# Fitting a minibinder to the antitoxin HigA

The binding site on HigA, a bacterial addiction module antidote protein, poses a mixed chemical problem. Acidic side chains, which are costly to remove from water, lie beside nonpolar ones, which tend to be buried. An 86-residue helical minibinder has to accommodate both on one face. All structures and outcomes here are computed rather than measured, so they may be mistaken.

Target sequence: MTDKIMPPVHPGEILKEEFLEPFGITPNKLAVRIGVPSQRIYEILAGKRSISLDTALRLAKFFGTSHTLWLGLQADYEYQLAEDQGLVEHITAQVCPLEAAR

Starting binder: PDYKKMTSEQLMKEVDKELNKLAPNEKMILGGMYQRALKEMKGLPELKKDFLVDFVQDLAQGPENLHKAKRTVHNYKKLAKKIKAQ

Predicted complex (target, then binder):
């Protein structure tokens, strides 16, 4: 593995670049097809809204993939962001594991 | 298998093998992502090999881990673009 590090990627970036663009699907068309307000899609694509379970289920049905794709991408993004911001290190120093608790 | 000892040609055959195990929609989407990433890595043989090793390892973990494979291929594509822009 190289030591080159990419910034955390929001799942909206993957939705835009790897799903919508290659299939020629506009954000409005996606919103209509999965039955959600278009603002939800635009906010996800802009990285301003997380992918909820409701959205993940709708995306999974439409694209024929598992809902765990979107939830996994969202969880990975959030963990990587927390790691980059030092939150993981802070919590690790603050919280004592169960076996070590007195 | 020790993917790190394989040539890029051997790794591409292994990737094709793993992609062929996927359900049709998953194969179409990941296959497209894979081909777009390879296109960006033209002229970057060391990056391409690193990508192929990581991608096939992710694919071999099974269908419950496909989000990792999708993240890997997307990230390497973006990295390839960043390197070429320097």
């Amino acid at each position: 593995m190289t030591d080159k590090i990419m910034p955390p990627v929001h799942p909206g970036e993957i939705l835009k670049e790897e799903f919508l663009e290659p299939f020629g699907i506009t954000p409005n068309k996606l919103a209509v097809r999965i039955g959600v307000p278009s603002q939800r899609i635009y906010e996800i694509l802009a990285g301003k809204r997380s992918i909820s379970l409701d959205t993940a289920l709708r995306l999974a049905k439409f694209f024929g993939t598992s809902h765990t794709l979107w939830l996994g991408l969202q969880a990975d993004y959030e963990y990587q962001l927390a790691e980059d911001q030092g939150l993981v290190e802070h919590i690790t120093a603050q919280v004592c594991p169960l076996e070590a608790a007195r | 298998p020790d993917y790190k000892k394989m040539t890029s040609e051997q790794l591409m055959k292994e990737v094709d093998k793993e992609l062929n195990k996927l359900a049709p929609n998953e194969k179409m989407i990941l296959g497209g992502m894979y081909q777009r990433a390879l296109k960006e890595m033209k002229g970057l043989p060391e990056l391409k090999k690193d990508f192929l090793v990581d991608f096939v390892q992710d694919l071999a973990q099974g269908p419950e881990n496909l989000h990792k494979a999708k993240r890997t291929v997307h990230n390497y594509k973006k990295l390839a673009k960043k390197i070429k822009a320097q």

The binder meets the target through helices 2 and 4. Each trial modifies the parent, meaning the best design so far, and is compared with it.

## Trial 1: Arg36→Tyr

Arg36, on binder helix 2, forms a salt bridge with target Glu18 and rests against target Pro22. With tyrosine in its place, the design ranks far worse, and the parent stays.

The variant has no reliably predicted position on the target. Tyrosine could in principle cover a proline, but it has no positive charge, so losing the salt bridge is a likely cause.

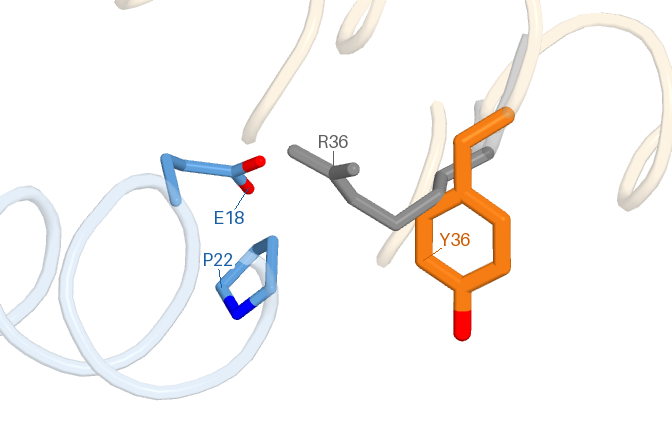
Binder Arg36→Tyr, with the old side chain in gray, the new one in orange, and target Glu18 and Pro22 in blue. Each close-up shows one of several predicted models, with close polar atoms joined by dashes; the description keeps to bonds found in a majority of the models.

## Trial 2: Ile29→His

Binder Ile29, also on helix 2, lies against target Phe19 and Phe23. Histidine leaves predicted binding about the same and is not adopted.

His29 keeps both aromatic neighbors, reaches target Phe63 and Thr65, and hydrogen-bonds to the Phe63 backbone. However, binder Asn25 loses its own bond to that backbone, and binder Leu79 leaves target Lys4. The gains and losses may simply cancel.

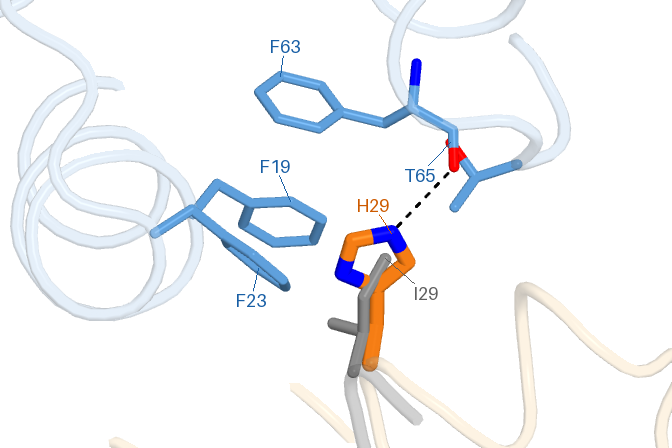
Binder Ile29→His among target Phe19, Phe23, Phe63 and Thr65.

## Trial 3: Ile29→Val

The same binder isoleucine, against target Phe19 and Phe23, is shortened by one carbon. The variant comes out behind in the prediction, so isoleucine remains.

Val29 still touches both rings, while binder Leu79 again loses target Lys4. That loss also accompanies histidine without a net penalty, so a more plausible explanation is that valine fills the space beside the rings less completely.

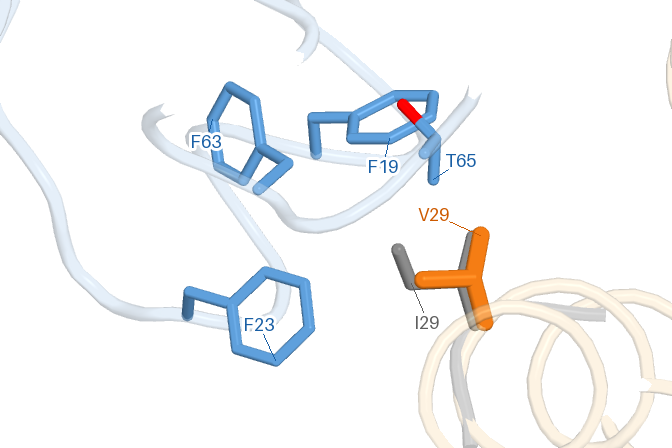
Binder Ile29→Val with target Phe19, Phe23, Phe63 and Thr65.

## Trial 4: Glu26→His + Ile83→Leu

Glu26 on binder helix 2 contacts target Thr65, while Ile83 on helix 4 only grazes target Lys4. Predicted binding is much weaker after the two replacements, and neither is kept.

No dependable model of the complex emerges. The modest original contacts do not explain so large a drop, and the two effects cannot be separated.

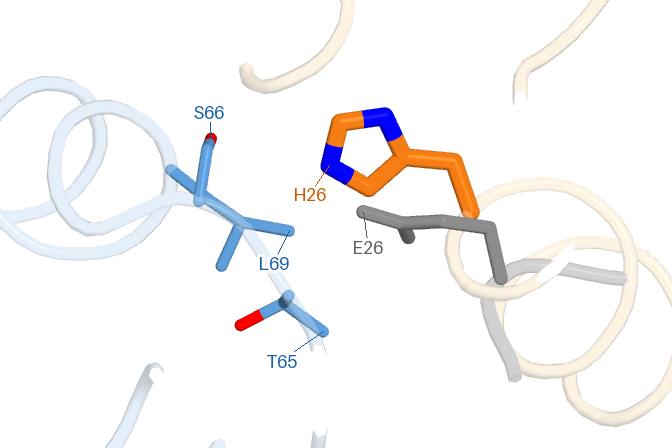
Binder Glu26→His near target Thr65, Ser66 and Leu69.

## Trial 5: Leu79→Phe

Leu79, on binder helix 4, sits against target Lys4 and Met6. The phenylalanine variant ranks about level with the parent, which is retained.

Phe79 has the same partners. This spot appears to accept either nonpolar side chain, with little to gain from the larger ring.

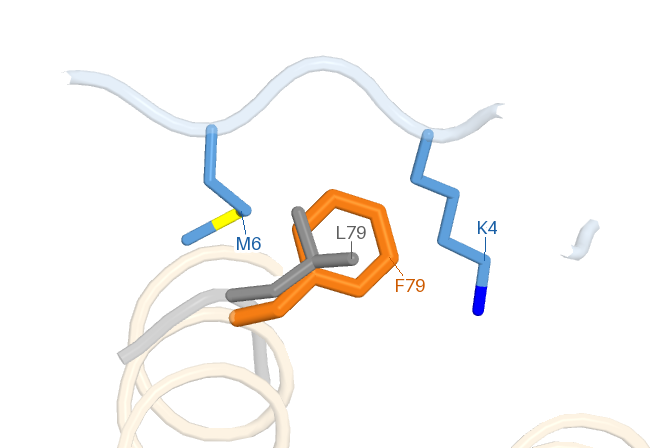
Binder Leu79→Phe beside target Lys4 and Met6.

## Trial 6: His74→Leu + Lys77→Arg

On binder helix 4, His74 hydrogen-bonds to target Glu13 and Glu18 and also touches Ile14 and Glu17. Binder Lys77 forms a salt bridge with that same Glu18. The double replacement ranks worse and is dropped.

The binder shifts on the target. Leu74 meets target Val9, Glu13 and Glu17, Arg77 pairs with target Glu17, Glu18 and Glu21, and binder Lys81 also pairs with Glu17. Meanwhile, binder Asn25, Glu26 and Met28 lose their respective contacts with target Phe63, Thr65 and Phe23. The added salt bridges apparently fail to offset the missing histidine hydrogen bonds and the looser helix 2, though neither replacement is tested alone.

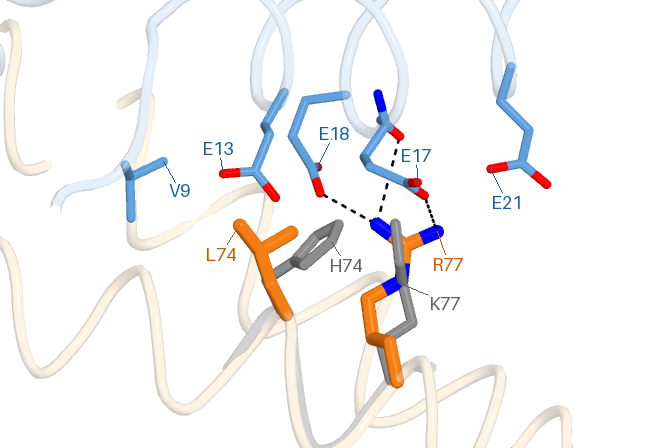
Binder His74→Leu + Lys77→Arg, with the old binder laid onto the new pose, near target Val9, Glu13, Glu17, Glu18 and Glu21.

## Trial 7: Lys78→Leu

Lys78, on binder helix 4, forms salt bridges with target Glu13 and Glu17. Leucine puts the design far behind in the prediction, and lysine stays.

The binder can no longer be placed with confidence. Leucine probably leaves these glutamates without a countercharge and may also hinder their access to water.

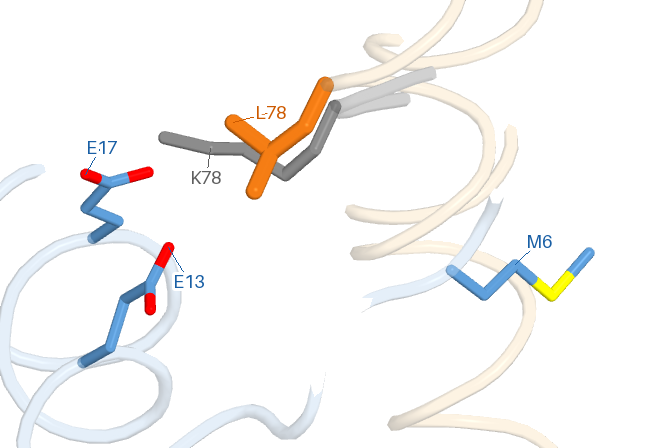
Binder Lys78→Leu facing target Met6, Glu13 and Glu17.

## Trial 8: Gln10→Glu + Arg36→Leu

Gln10, on binder helix 1, has no lasting contact with the target, whereas binder Arg36 engages target Glu18 and Pro22. This pair of replacements ranks far worse and is discarded.

The bound arrangement is too uncertain to interpret. Loss of the arginine is the natural suspect, given trial 1, but adding negative charge to a binder for an acidic site could also contribute.

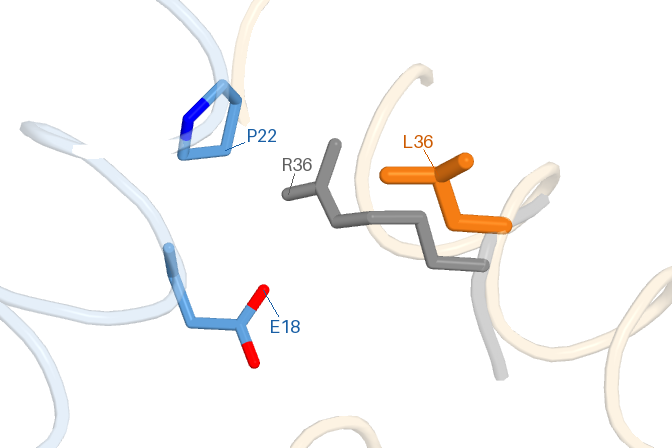
Binder Arg36→Leu beside target Glu18 and Pro22.

## Trial 9: Arg36→Leu + His74→Tyr

Binder Arg36 and His74 converge on target Glu18 from different helices, and the histidine also bonds to target Glu13. With both replaced, predicted binding is far weaker, so the parent stands.

Again the prediction settles on no trustworthy complex. Leucine cannot pair with a carboxylate, and tyrosine may be too long to reproduce the hydrogen bonds of histidine. How much each contributes is unknown.

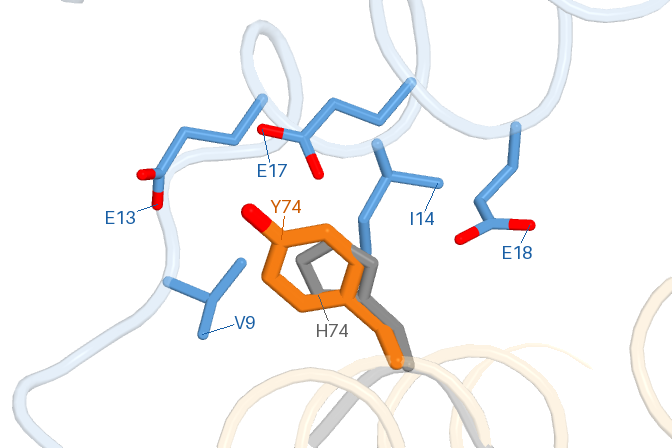
Binder His74→Tyr among target Val9, Glu13, Ile14, Glu17 and Glu18.

## Trial 10: Arg71→Lys + Lys82→Met

Both positions are on binder helix 4. Arg71 lies against target Asp76 in a salt bridge, and Lys82 has no steady partner. The variant comes out ahead in the prediction and becomes the parent.

Lys71 keeps the bridge to target Asp76, adds one to Asp3 and touches Val9. Met82 settles against target Met6, while binder Leu79 loses target Lys4. The benefit could come from sharing a positive charge between the aspartates, from the new nonpolar contact, or from both.

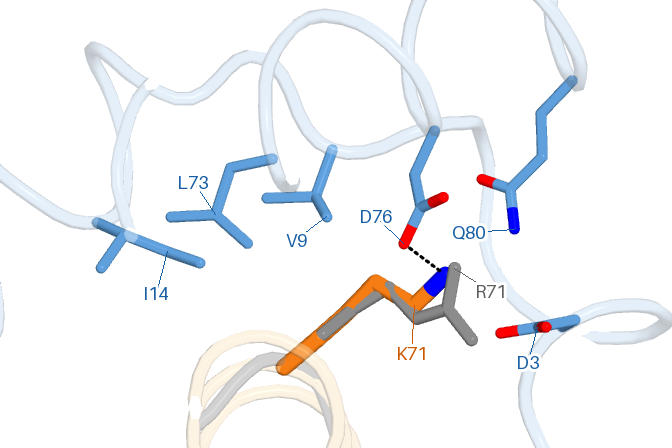
Binder Arg71→Lys with target Asp3, Val9, Ile14, Leu73, Asp76 and Gln80.

## Trial 11: Asp50→Leu + Val73→Ala

Neither Asp50 on binder helix 3 nor Val73 on helix 4 consistently touches the target. Predicted binding is stronger with the two replacements, and both are carried forward.

Leu50 reaches target Met1, while Ala73 still has no steady target partner. Binder Asn75, Tyr76 and Leu79 gain contacts with target Thr2, Met1 and Ile5, respectively. The target's N-terminal segment seems to fit more closely against a less acidic, more nonpolar surface. The smaller alanine might help indirectly, so leucine cannot take sole credit.

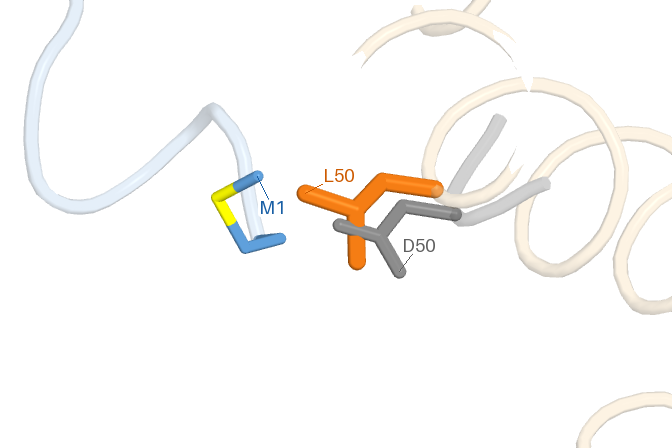
Binder Asp50→Leu near target Met1.

## Trial 12: Arg36→Tyr

In the current parent, binder Arg36 still pairs with target Glu18 and touches Pro22. Tyrosine once more ranks far worse and is not kept.

This time the complex can be read, and Tyr36 makes no persistent target contact. Elsewhere, binder His74 gains target Val9 as binder Lys71 loses it, and binder Asn75 picks up target Met6. The extended contacts with the target's N-terminus appear unable to substitute for the arginine.

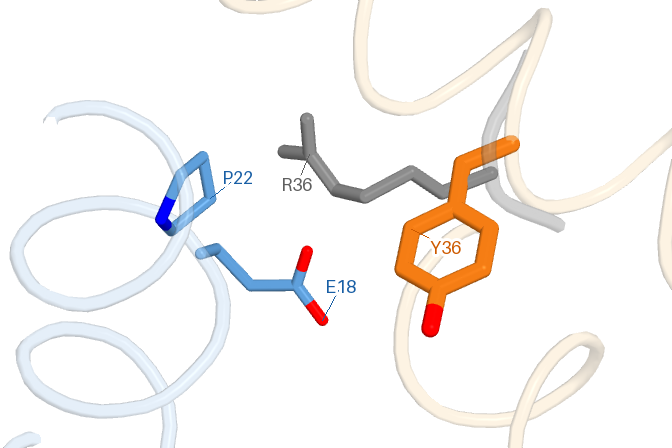
Binder Arg36→Tyr with target Glu18 and Pro22.

## Trial 13: Leu50→Phe

Leu50, on binder helix 3, touches target Met1. Phenylalanine makes essentially no difference to the ranking, so leucine remains.

Phe50 contacts the same methionine, and binder Asn75 gains target Met6. As at binder position 79, an aromatic ring seems to offer little beyond what leucine provides.

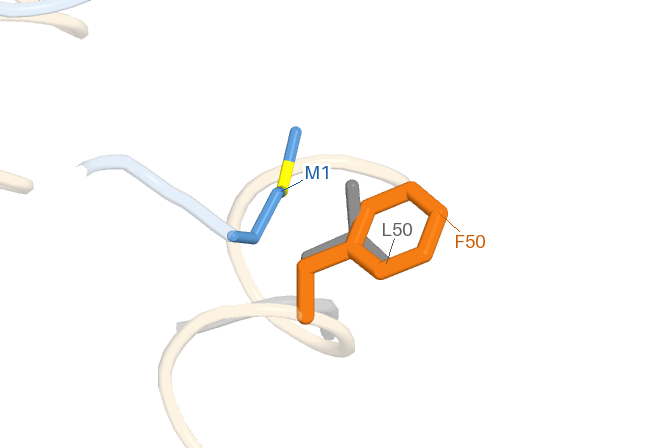
Binder Leu50→Phe beside target Met1.

## Trial 14: Ile29→Thr + Met33→His

On binder helix 2, Ile29 meets target Phe19 and Phe23, and Met33 lies along target Glu18. The variant comes out behind in the prediction, leaving the parent unchanged.

Thr29 retains both phenylalanines, and His33 adds a hydrogen bond to target Glu18. Binder His74 trades its packing against target Glu18 for Val9, binder Lys70 reaches target Phe19, and target Met6 loses binder Leu79 but gains Asn75. A smaller, more polar side chain probably suits the aromatic patch poorly, consistent with the valine result. His33 may also disturb the arrangement around the glutamate.

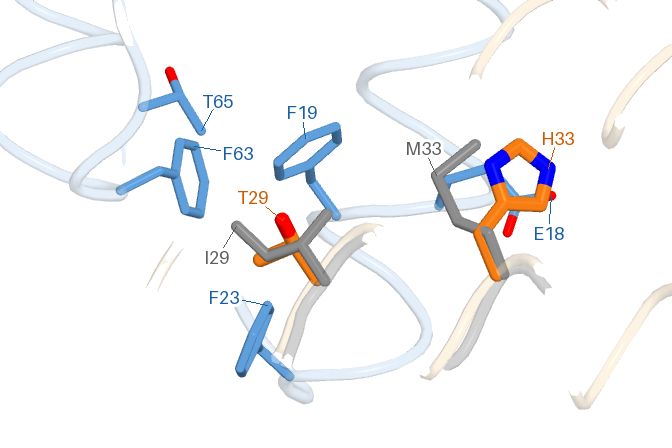
Binder Ile29→Thr + Met33→His with target Glu18, Phe19, Phe23, Phe63 and Thr65.

## Trial 15: Tyr76→His + Lys77→Asp

On helix 4 of this parent, Tyr76 rests on target Met1 and Thr2, and Lys77 pairs with target Glu17 and Glu18. Predicted binding is much weaker for the variant, which is set aside.

Its placement on the target is unresolved. Aspartate would put a negative charge beside the glutamates, making repulsion a likely cause, although losing the tyrosine's packing may add to the damage.

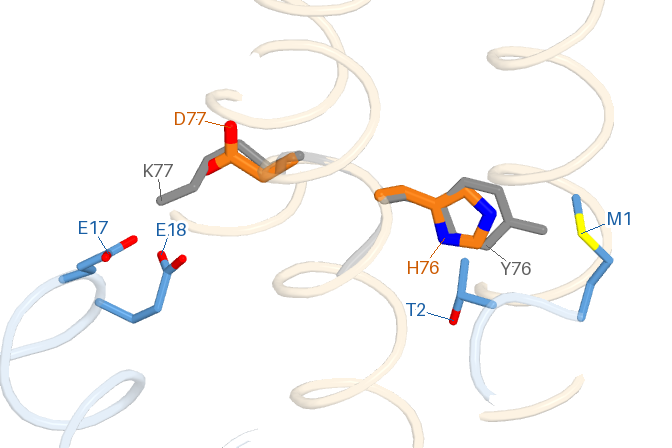
Binder Tyr76→His + Lys77→Asp, laid onto the parent's pose, near target Met1, Thr2, Glu17 and Glu18.

## Trial 16: Lys70→Val

Lys70, on binder helix 4, leans on target Leu69 and forms no salt bridge with the target. With valine, the design comes out far ahead in the prediction and becomes the parent.

Val70 nestles against target Ile14, Leu69 and Leu73, and binder Asn75 gains target Met6. A compact, branched side chain probably fills this nonpolar patch without the cost of drawing an unpaired charge out of water.

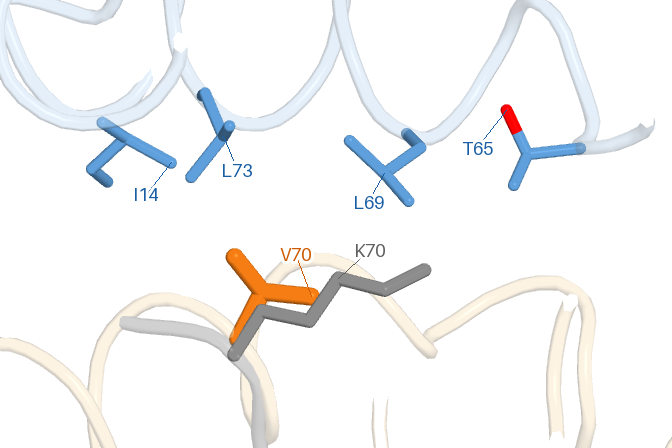
Binder Lys70→Val among target Ile14, Thr65, Leu69 and Leu73.

## The final design: Asp50→Leu + Lys70→Val + Arg71→Lys + Val73→Ala + Lys82→Met

The design from trial 16 is the best overall. It ranks far better than the starting binder, and its interface is predicted with confidence.

Final sequence: PDYKKMTSEQLMKEVDKELNKLAPNEKMILGGMYQRALKEMKGLPELKKLFLVDFVQDLAQGPENLHKAVKTAHNYKKLAKMIKAQ

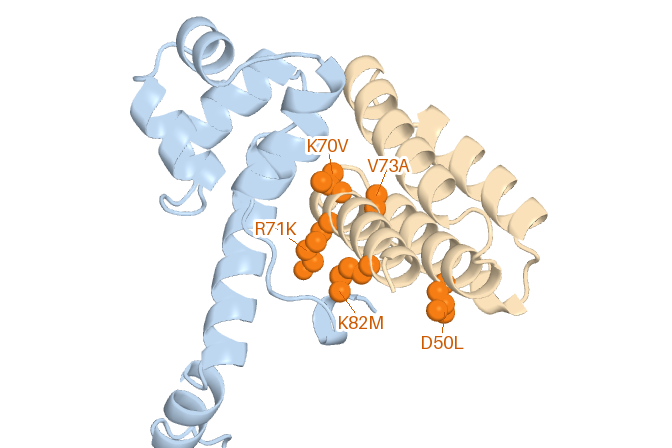
The whole final complex, with the target in pale blue, the binder in pale orange, and side chains that differ from the start as orange spheres.

## What this target wants from a binder

The predictions favor positive charges and hydrogen-bond donors facing target Glu13, Glu17 and Glu18. Binder Arg36, His74, Lys77 and Lys78 supply them. Single replacements support the importance of Arg36 and Lys78, while the evidence for His74 and Lys77 comes only from paired changes. Binder Lys71 extends this charge matching to target Asp3 and Asp76.

Where the target is nonpolar, the predictions favor well-fitted, uncharged side chains. The clearest case is binder Val70 against target Ile14, Leu69 and Leu73, next to the packing of binder His67. Binder Met28 and Ile29 cover the patch formed by target Phe19 and Phe23, with binder Asn25 bonded to the target backbone nearby. Position 29 appears to need enough bulk, since histidine is tolerated and valine falls behind.

The favored designs also engage the target's N-terminal segment through binder Asn75, Tyr76, Leu79 and Met82. The individual contributions are less certain here, and the contact between binder Leu50 and target Met1 is not among those of the final interface. Enlarging leucine to phenylalanine at binder position 50 or 79 brings no clear predicted gain.

The predictions argue against removing or reversing the charges that face the glutamates, shrinking binder position 29, or leaving an unpaired lysine over the nonpolar patch. Even on this acidic site, they favor positive charge where it has a carboxylate to meet.